The target is a DUF5679 domain-containing protein from Anaerolineae, possibly one domain of it: MIKFPHSVIVKSSGLLPMLYTVHELAKEIDAVERTLRDWLSNGAPHTKDATGRIWIHGREFADWVNRVKKPGNKQKTLKENEAYCMHCKSSVEMLATSTQHIRGKLTLTRGTCSQCGRTIHRGGRTPTNPVPSQQGVPNYSHE

The starting design is a 63-residue helical minibinder: DDYERFFYRAWDAIIEFIEDKNADSLRRVWKTATEAERNLIRYMAWELTGMDDDEFDAVIEKA

The predicted pose of the binder on its target:
């Protein structure tokens, strides 16, 4: 059991399913690089490429943090295709989704509630694979 | 649609917290929110910031 800094627990759960360098991962989780390297030496998942460079998969690192951290409060999470529906008062599957990129990594996914058929939304973050964004996207009903 | 209007209000408040480290708008939205609206805010905060329930509660209750 490891006592992680609060920021590490919070930010590691938002890591994307991609490879990070040590520098990128440390920046993303607001950790000192030396501390991250110590965790890698003590069992945190990583790989090395042919040049000796260390790569860390964000989902694998997050899973490792969850496995070795001291027990904490429950976290509510949504599966990849779910959103919270205020009409059903529960997490539900979204159907017929479309995703809009807002700014930087921020996304907005709109879909149909599988339980009641109403339009629902979920905020999120992009994967690290860049997606095209449209500059000057119109503000439709944002009031 | 009241749901969509509320979603964007909560979204904007959380973005303000992320970018400006200012939770005043988020606290205002929270104080008047129904139970369902509060659940939506918690999911959205988790997705956008990674705050667990304890962290989120600390932000909301900070004086």
């Amino acid at each position: 059991m490891i006592k992680f800094p609060h920021s590490v627990i919070v930010k590691s759960s938002g890591l994307l399913p991609m490879l990070y360098t040590v520098h990128e991962l440390a920046k993303e989780i607001d950790a000192v690089e030396r501390t991250l390297r110590d965790w890698l030496s003590n069992g945190a998942p990583h790989t090395k490429d042919a040049t000796g460079r260390i790569w860390i998969h964000g989902r694998e690192f997050a899973d490792w943090v969850n496995r070795v951290k001291k027990p904490g409060n429950k976290q509510k999470t949504l599966k990849e295709n779910e959103a919270y529906c205020m009409h059903c008062k529960s997490s539900v599957e979204m159907l017929a989704t479309s995703t809009q990129h807002i700014r930087g990594k921020l996304t907005l996914t709109r879909g149909t509630c599988s339980q009641c058929g109403r339009t629902i939304h979920r905020g999120g973050r992009t994967p690290t694979n860049p997606v095209p964004s449209q500059q000057g996207v119109p503000n439709y009903s944002h009031e | 649609d009241d749901y969509e209007r509320f979603f964007y209000r909560a979204w904007d408040a959380i973005i303000e917290f992320i970018e400006d480290k200012n939770a005043d708008s988020l606290r205002r939205v929270w104080k008047t929110a129904t139970e369902a609206e509060r659940n939506l805010i918690r999911y959205m905060a988790w997705e956008l910031t990674g705050m667990d329930d304890d962290e989120f509660d600390a932000v909301i209750e900070k004086a």

The site lies mostly on the target's strands and nearby loops. Binder helix 1 rests against target Met86, Ile102, Leu106, Leu108 and His121, and forms a salt bridge with Arg103. Helix 3 covers target Tyr84 and Met86, the loop from Gln75 to Leu78, and the stretch from Arg122 to Arg125.

All structures and outcomes here come from computational predictions, not from measurements. Each mutant is built on and compared with the best design so far, called the template, and its swaps carry forward only if computed binding improves.

The first mutant combines Ile15→Val, Leu40→Ala, Tyr43→Leu and Glu55→Gln, and computed binding goes down. In helix 1, position 15 trades target Leu106 for Arg103. In helix 3, position 40 loses target Tyr84, and position 43 loses Lys76 and Leu78. Position 55 has no stable partner either way. The binder shifts, bringing its Ala58 against target His6. Smaller side chains probably thin the packing, but no single swap can be blamed.

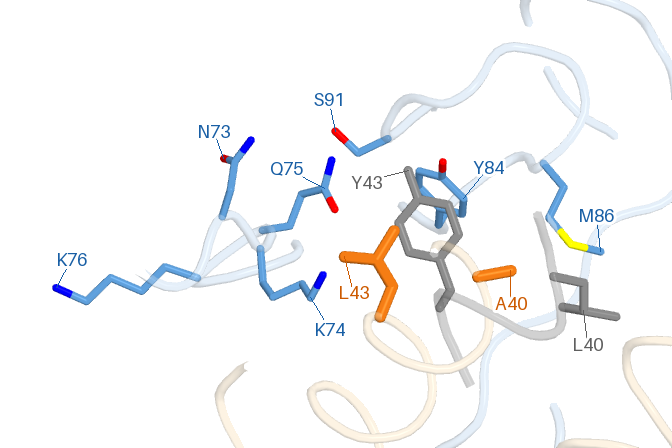
Tyr43→Leu and Leu40→Ala, with old side chains in gray, new ones in orange, and target residues including Lys76, Tyr84 and Met86 in blue. The close-ups each come from a single predicted structure, whose polar contacts are dashed; some don't hold up in repeat predictions, and the text doesn't count them.

Glu4→Asp, in helix 1, leaves computed binding about level. Glutamate lies against target His121, while the shorter aspartate hydrogen-bonds to it. One interaction seems to stand in for the other, and the template keeps Glu4.

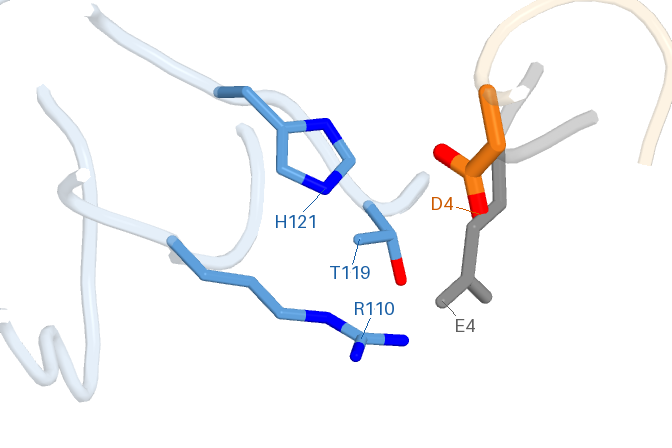
Glu4→Asp beside target Arg110, Thr119 and His121.

Ala36→Gly, in helix 3, is expected to hurt. Alanine's methyl group sits against target Met86, whereas glycine only grazes Met86 and Tyr84. Glycine also makes a helix more flexible, so both lost packing and a less stable backbone may contribute.

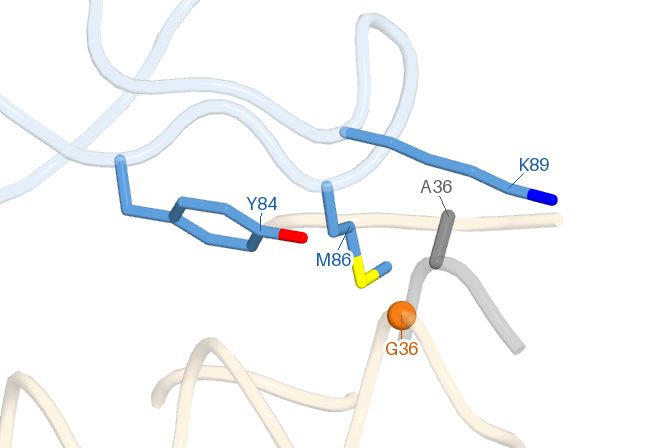
Ala36→Gly with target Tyr84, Met86 and Lys89.

Together, Glu19→Thr, Tyr43→Leu, Asp52→Asn and Glu55→Lys give a predicted loss. In the template, Glu19 pairs with target Arg103, Tyr43 lies against Lys76, Leu78 and Tyr84, and the binder's loop residue Asp52 brushes target Gln75. The mutant cannot be placed reliably on the target, so its contacts are unknown. Removing a salt bridge and a broad ring at once is a plausible cause.

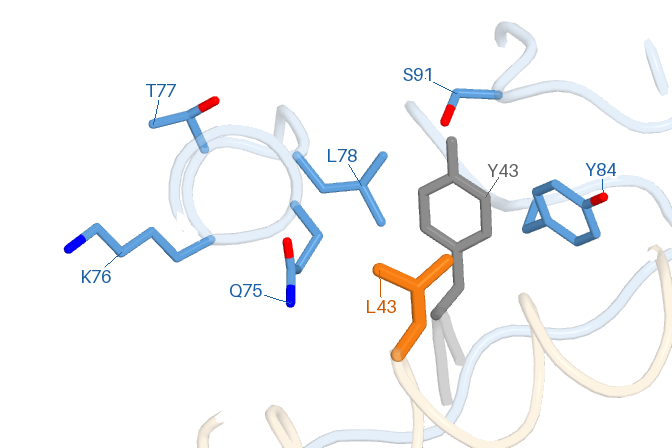
Tyr43→Leu among target residues including Lys76, Leu78 and Tyr84.

Trp46→Leu, in helix 3, makes little predicted difference. Tryptophan spans target Gln75 and Thr77, while leucine reaches only Gln75, and binder Glu47 gains contact with target Gly124. The large ring appears dispensable beside this polar loop, though the template retains it.

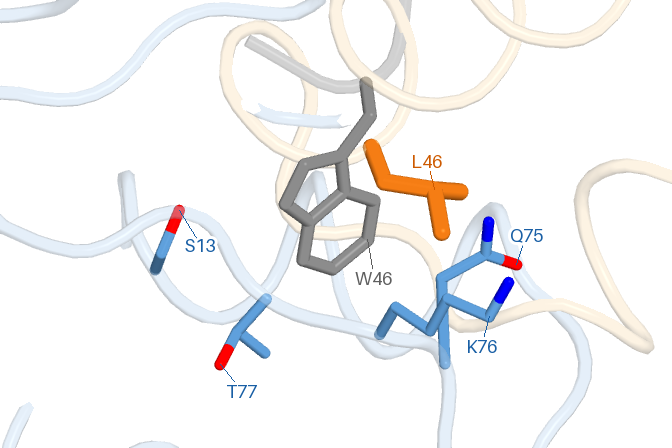
Trp46→Leu next to target Gln75, Lys76 and Thr77.

Computed binding falls with Leu40→Val. Both side chains touch target Tyr84 and Met86, so the list of partners does not explain the result. Valine is shorter, branches closer to the backbone and is less suited to a helix, which may make for a poorer fit against the same residues.

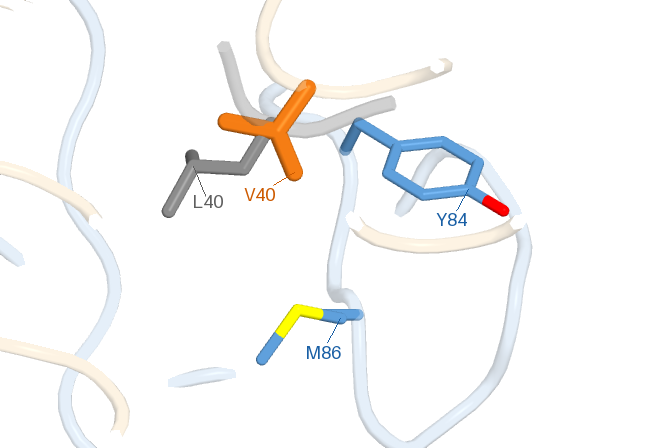
Leu40→Val facing target Tyr84 and Met86.

Glu55→Leu, in helix 4, is predicted to be roughly neutral. Neither residue keeps a consistent contact with the target, which probably explains why exchanging a charge for a hydrocarbon matters so little here.

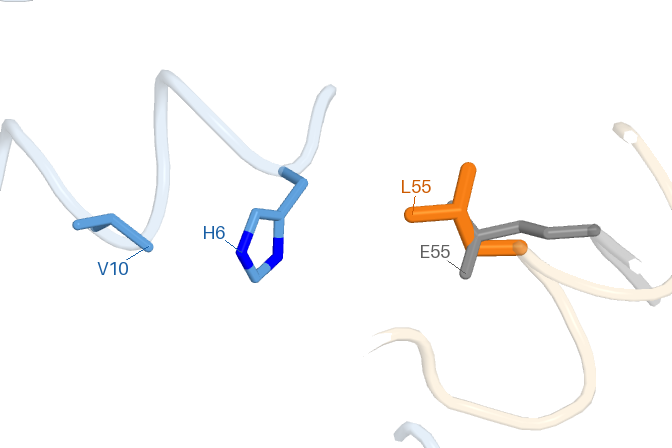
Glu55→Leu with target His6 and Val10.

Tyr8→Phe, in helix 1, brings a predicted gain. The ring stays against target Leu108, and elsewhere binder Asp52 comes to rest on target Asn73. The swap removes only a hydroxyl group, which is costly to shield from water without a hydrogen-bond partner. A wholly nonpolar ring may therefore suit the leucine better. Phe8 joins the template.

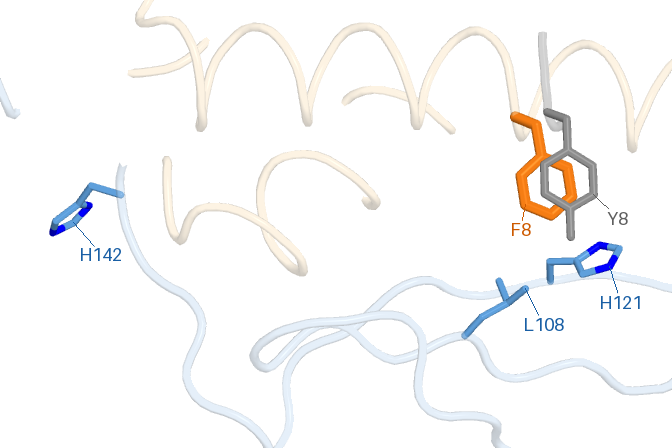
Tyr8→Phe near target Leu108 and His121.

With Asn39→Asp, in helix 3, computed binding goes down. Both residues touch target Tyr84 and hydrogen-bond to it, so the local contacts offer no clear reason. Elsewhere, binder Asp53 gains target Gln75 while binder Leu48 loses Gly123. A neutral amide may be easier than a charge to tuck against an aromatic ring.

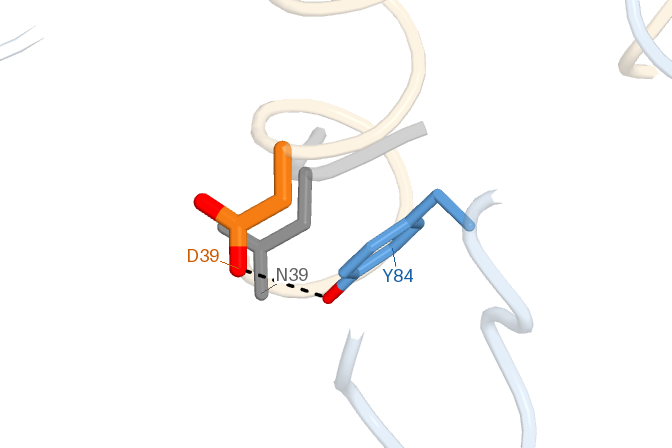
Asn39→Asp beside target Tyr84.

Ala36→Val leaves predicted binding essentially unchanged. Valine keeps target Met86 and adds Tyr84 and Lys89. Meanwhile binder Tyr3 gains target His87 but loses Ile120 and a hydrogen bond to the His121 backbone, and binder Trp11 trades target Leu106 for Leu108. These changes may cancel, so extra contacts at the swapped position need not mean a better design. Ala36 stays.

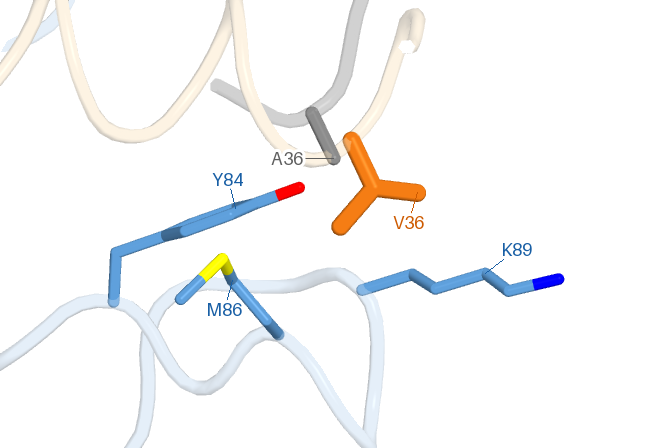
Ala36→Val with target Tyr84, Met86 and Lys89.

A predicted loss follows Glu19→Leu in helix 1. Leucine still touches target Arg103 but cannot form glutamate's salt bridge, and binder Trp11 and Ile15 both come away from target Leu106. The likely cost is giving up a charge pair and neighboring packing with too little in return, although Trp11 does gain target Leu108.

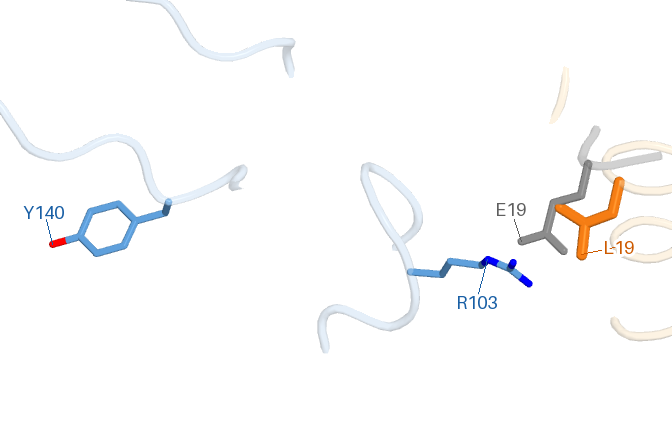
Glu19→Leu with target Arg103 and Tyr140.

The next mutant carries Asp2→Arg, Tyr3→Asp, Glu19→Trp and Glu47→Asp, and computed binding goes up. Position 2 has no lasting target contact before or after. Asp3 keeps target Met86 but gives up tyrosine's contact with Ile120 and its hydrogen bond to the His121 backbone. Position 19 exchanges the salt bridge to target Arg103 for packing against Leu106, which binder Trp11 releases. In helix 3, Asp47 preserves the salt bridge to target Arg122.

Tryptophan may cover the nonpolar Leu106 in a way that leucine at position 19 does not, but none of these swaps is tested alone, so the credit belongs to the group. All four enter the template.

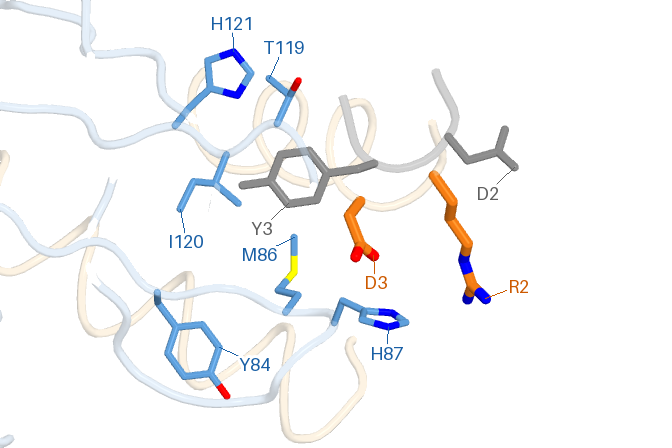
Tyr3→Asp and Asp2→Arg near target Met86, His87, Ile120 and His121.

Asp57→Glu, in helix 4, lowers computed binding. Aspartate has no regular partner on the target, and the longer glutamate only skims target Lys3, while binder Trp46 gains target Gln75. These contacts do not account for the loss.

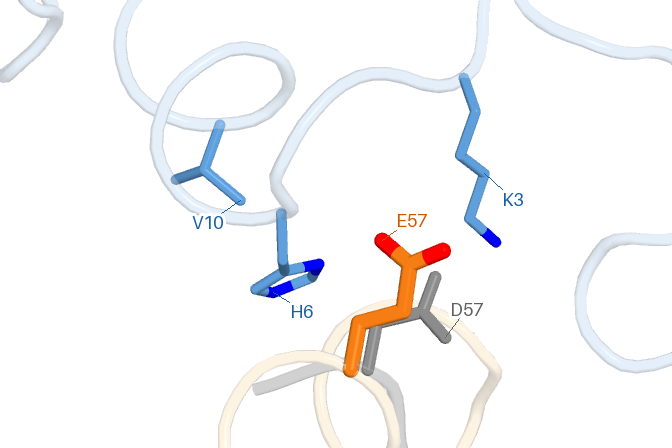
Asp57→Glu with target Lys3, His6 and Val10.

Leu40→Phe is expected to hurt badly. The ring meets the same target residues as leucine, Tyr84 and Met86, but binder Tyr43 loses target Thr77. A new salt bridge from binder Asp53 to target Lys76 evidently does not compensate. Since the smaller valine also fares worse, this position seems to depend on leucine's particular size and shape as well as its nonpolar character.

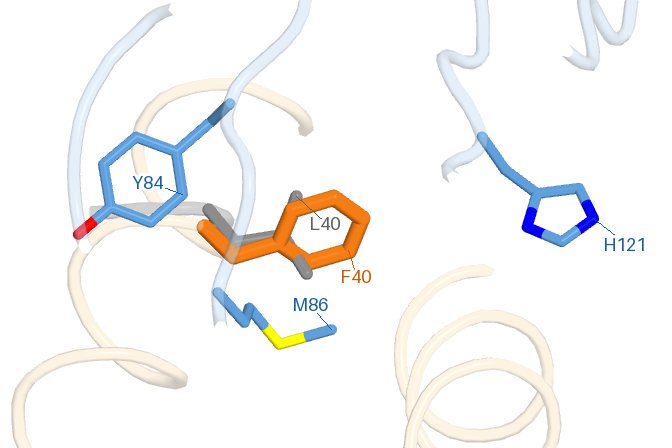
Leu40→Phe facing target Tyr84, Met86 and His121.

Computed binding drops with Asp47→Leu. The salt bridge to target Arg122 gives way to packing against Arg122 and Leu78, and the binder settles in a different position. Its Trp46 gains target Lys76 and Leu78, its Asp53 pairs with Lys76, and its Tyr43 loses Thr77. Both glutamate and aspartate at position 47 pair with the arginine, suggesting that negative charge is the useful feature.

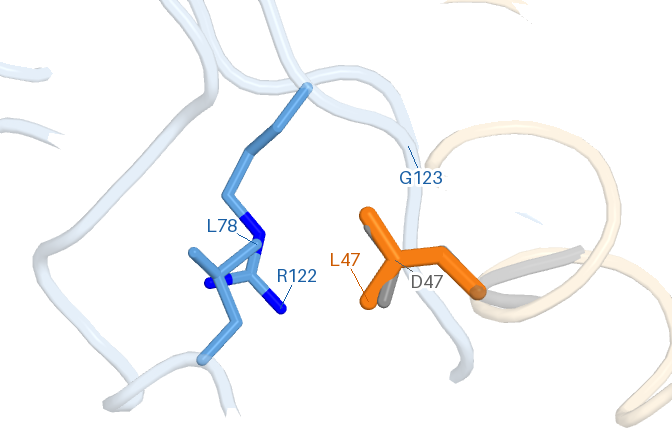
Asp47→Leu with target Leu78, Arg122 and Gly123, the old binder overlaid on the new pose.

Asp53→Asn, in helix 4, has no clear effect on computed binding. Aspartate hydrogen-bonds to the backbone of target Gln75, whereas asparagine leans against Asn73 and Gln75. The charge seems unnecessary at this loop, and the template stays as it is.

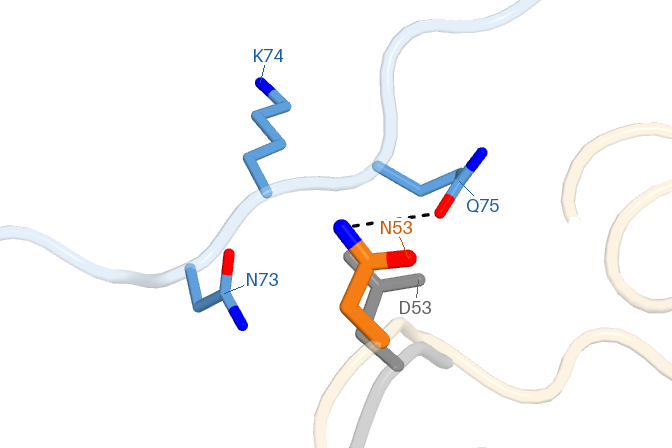
Asp53→Asn alongside target Asn73, Lys74 and Gln75.

Phe8→Gln produces a predicted loss. In this template the ring lies against target Leu108 and His121, while glutamine finds no stable partner. The binder moves: its Glu4 gains target Thr119, but its Phe7 loses Arg122 and its Tyr43 loses Thr77. As with the tyrosine comparison, a nonpolar ring appears to suit this patch best.

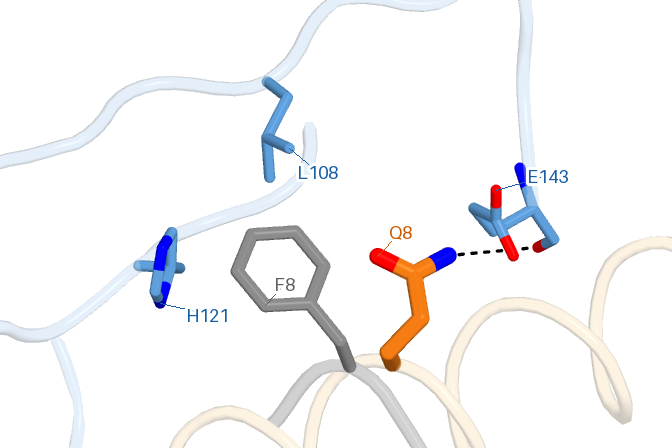
Phe8→Gln near target Leu108 and His121.

Tyr43→Ser sends computed binding sharply down. Tyrosine spans target Lys76, Thr77, Leu78 and Tyr84, whereas serine scarcely reaches Leu78, and binder Trp46 also loses target Thr77. Serine keeps a hydroxyl but lacks the ring, so the bulk that bridges loop and strand is probably what matters. The losses of both mutants containing Leu43 agree with this, though they carry other swaps too.

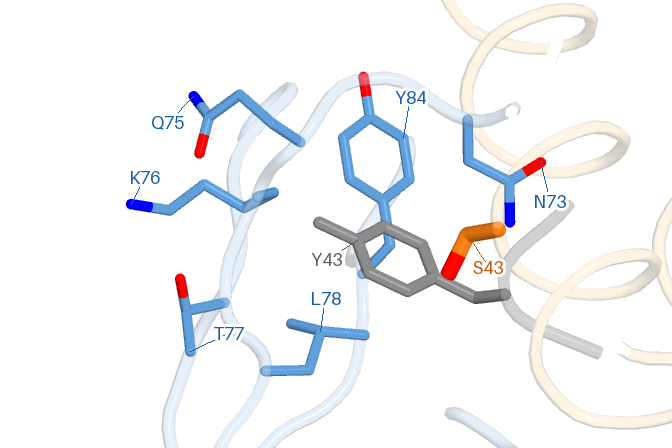
Tyr43→Ser among target Lys76, Thr77, Leu78 and Tyr84.

The best design overall carries Asp2→Arg, Tyr3→Asp, Tyr8→Phe, Glu19→Trp and Glu47→Asp. Its computed binding is far better than that of the starting design, and its interface is predicted with confidence.

Its sequence is: DRDERFFFRAWDAIIEFIWDKNADSLRRVWKTATEAERNLIRYMAWDLTGMDDDEFDAVIEKA

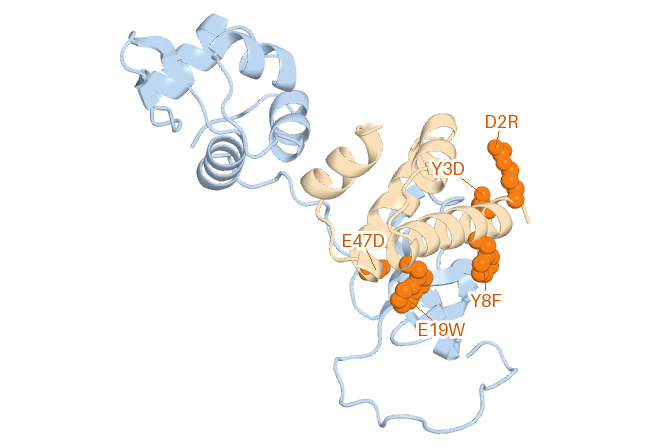
The whole final complex, with the target in pale blue, the binder in pale orange, and side chains that differ from the start as orange spheres.

Against this target, the predictions favor a binder with two well-packed helices. On helix 1, Phe7, Phe8, Trp11, Ile15 and Trp19 cover the nonpolar surface formed by target Ile102, Leu106 and Leu108. Position 8 does best with phenylalanine among the residues tried. Trp19 is supported only as part of a group of swaps, and Phe7 and Trp11 only by their modelled contacts.

On helix 3, the predictions favor leucine at 40 against target Tyr84 and Met86, a tyrosine ring at 43 between Tyr84 and the neighboring loop, neutral asparagine at 39, and an acid at 47 facing target Arg122. Binder positions 4, 46, 53 and 55 tolerate the single swaps tried, and 36 accepts alanine or valine. The choices to avoid are glycine at 36, valine at 40, aspartate at 39, glutamine at 8, glutamate at 57, and leucine in place of the acid at 19 or 47. The largest predicted losses come from enlarging Leu40 to phenylalanine and shrinking Tyr43 to serine.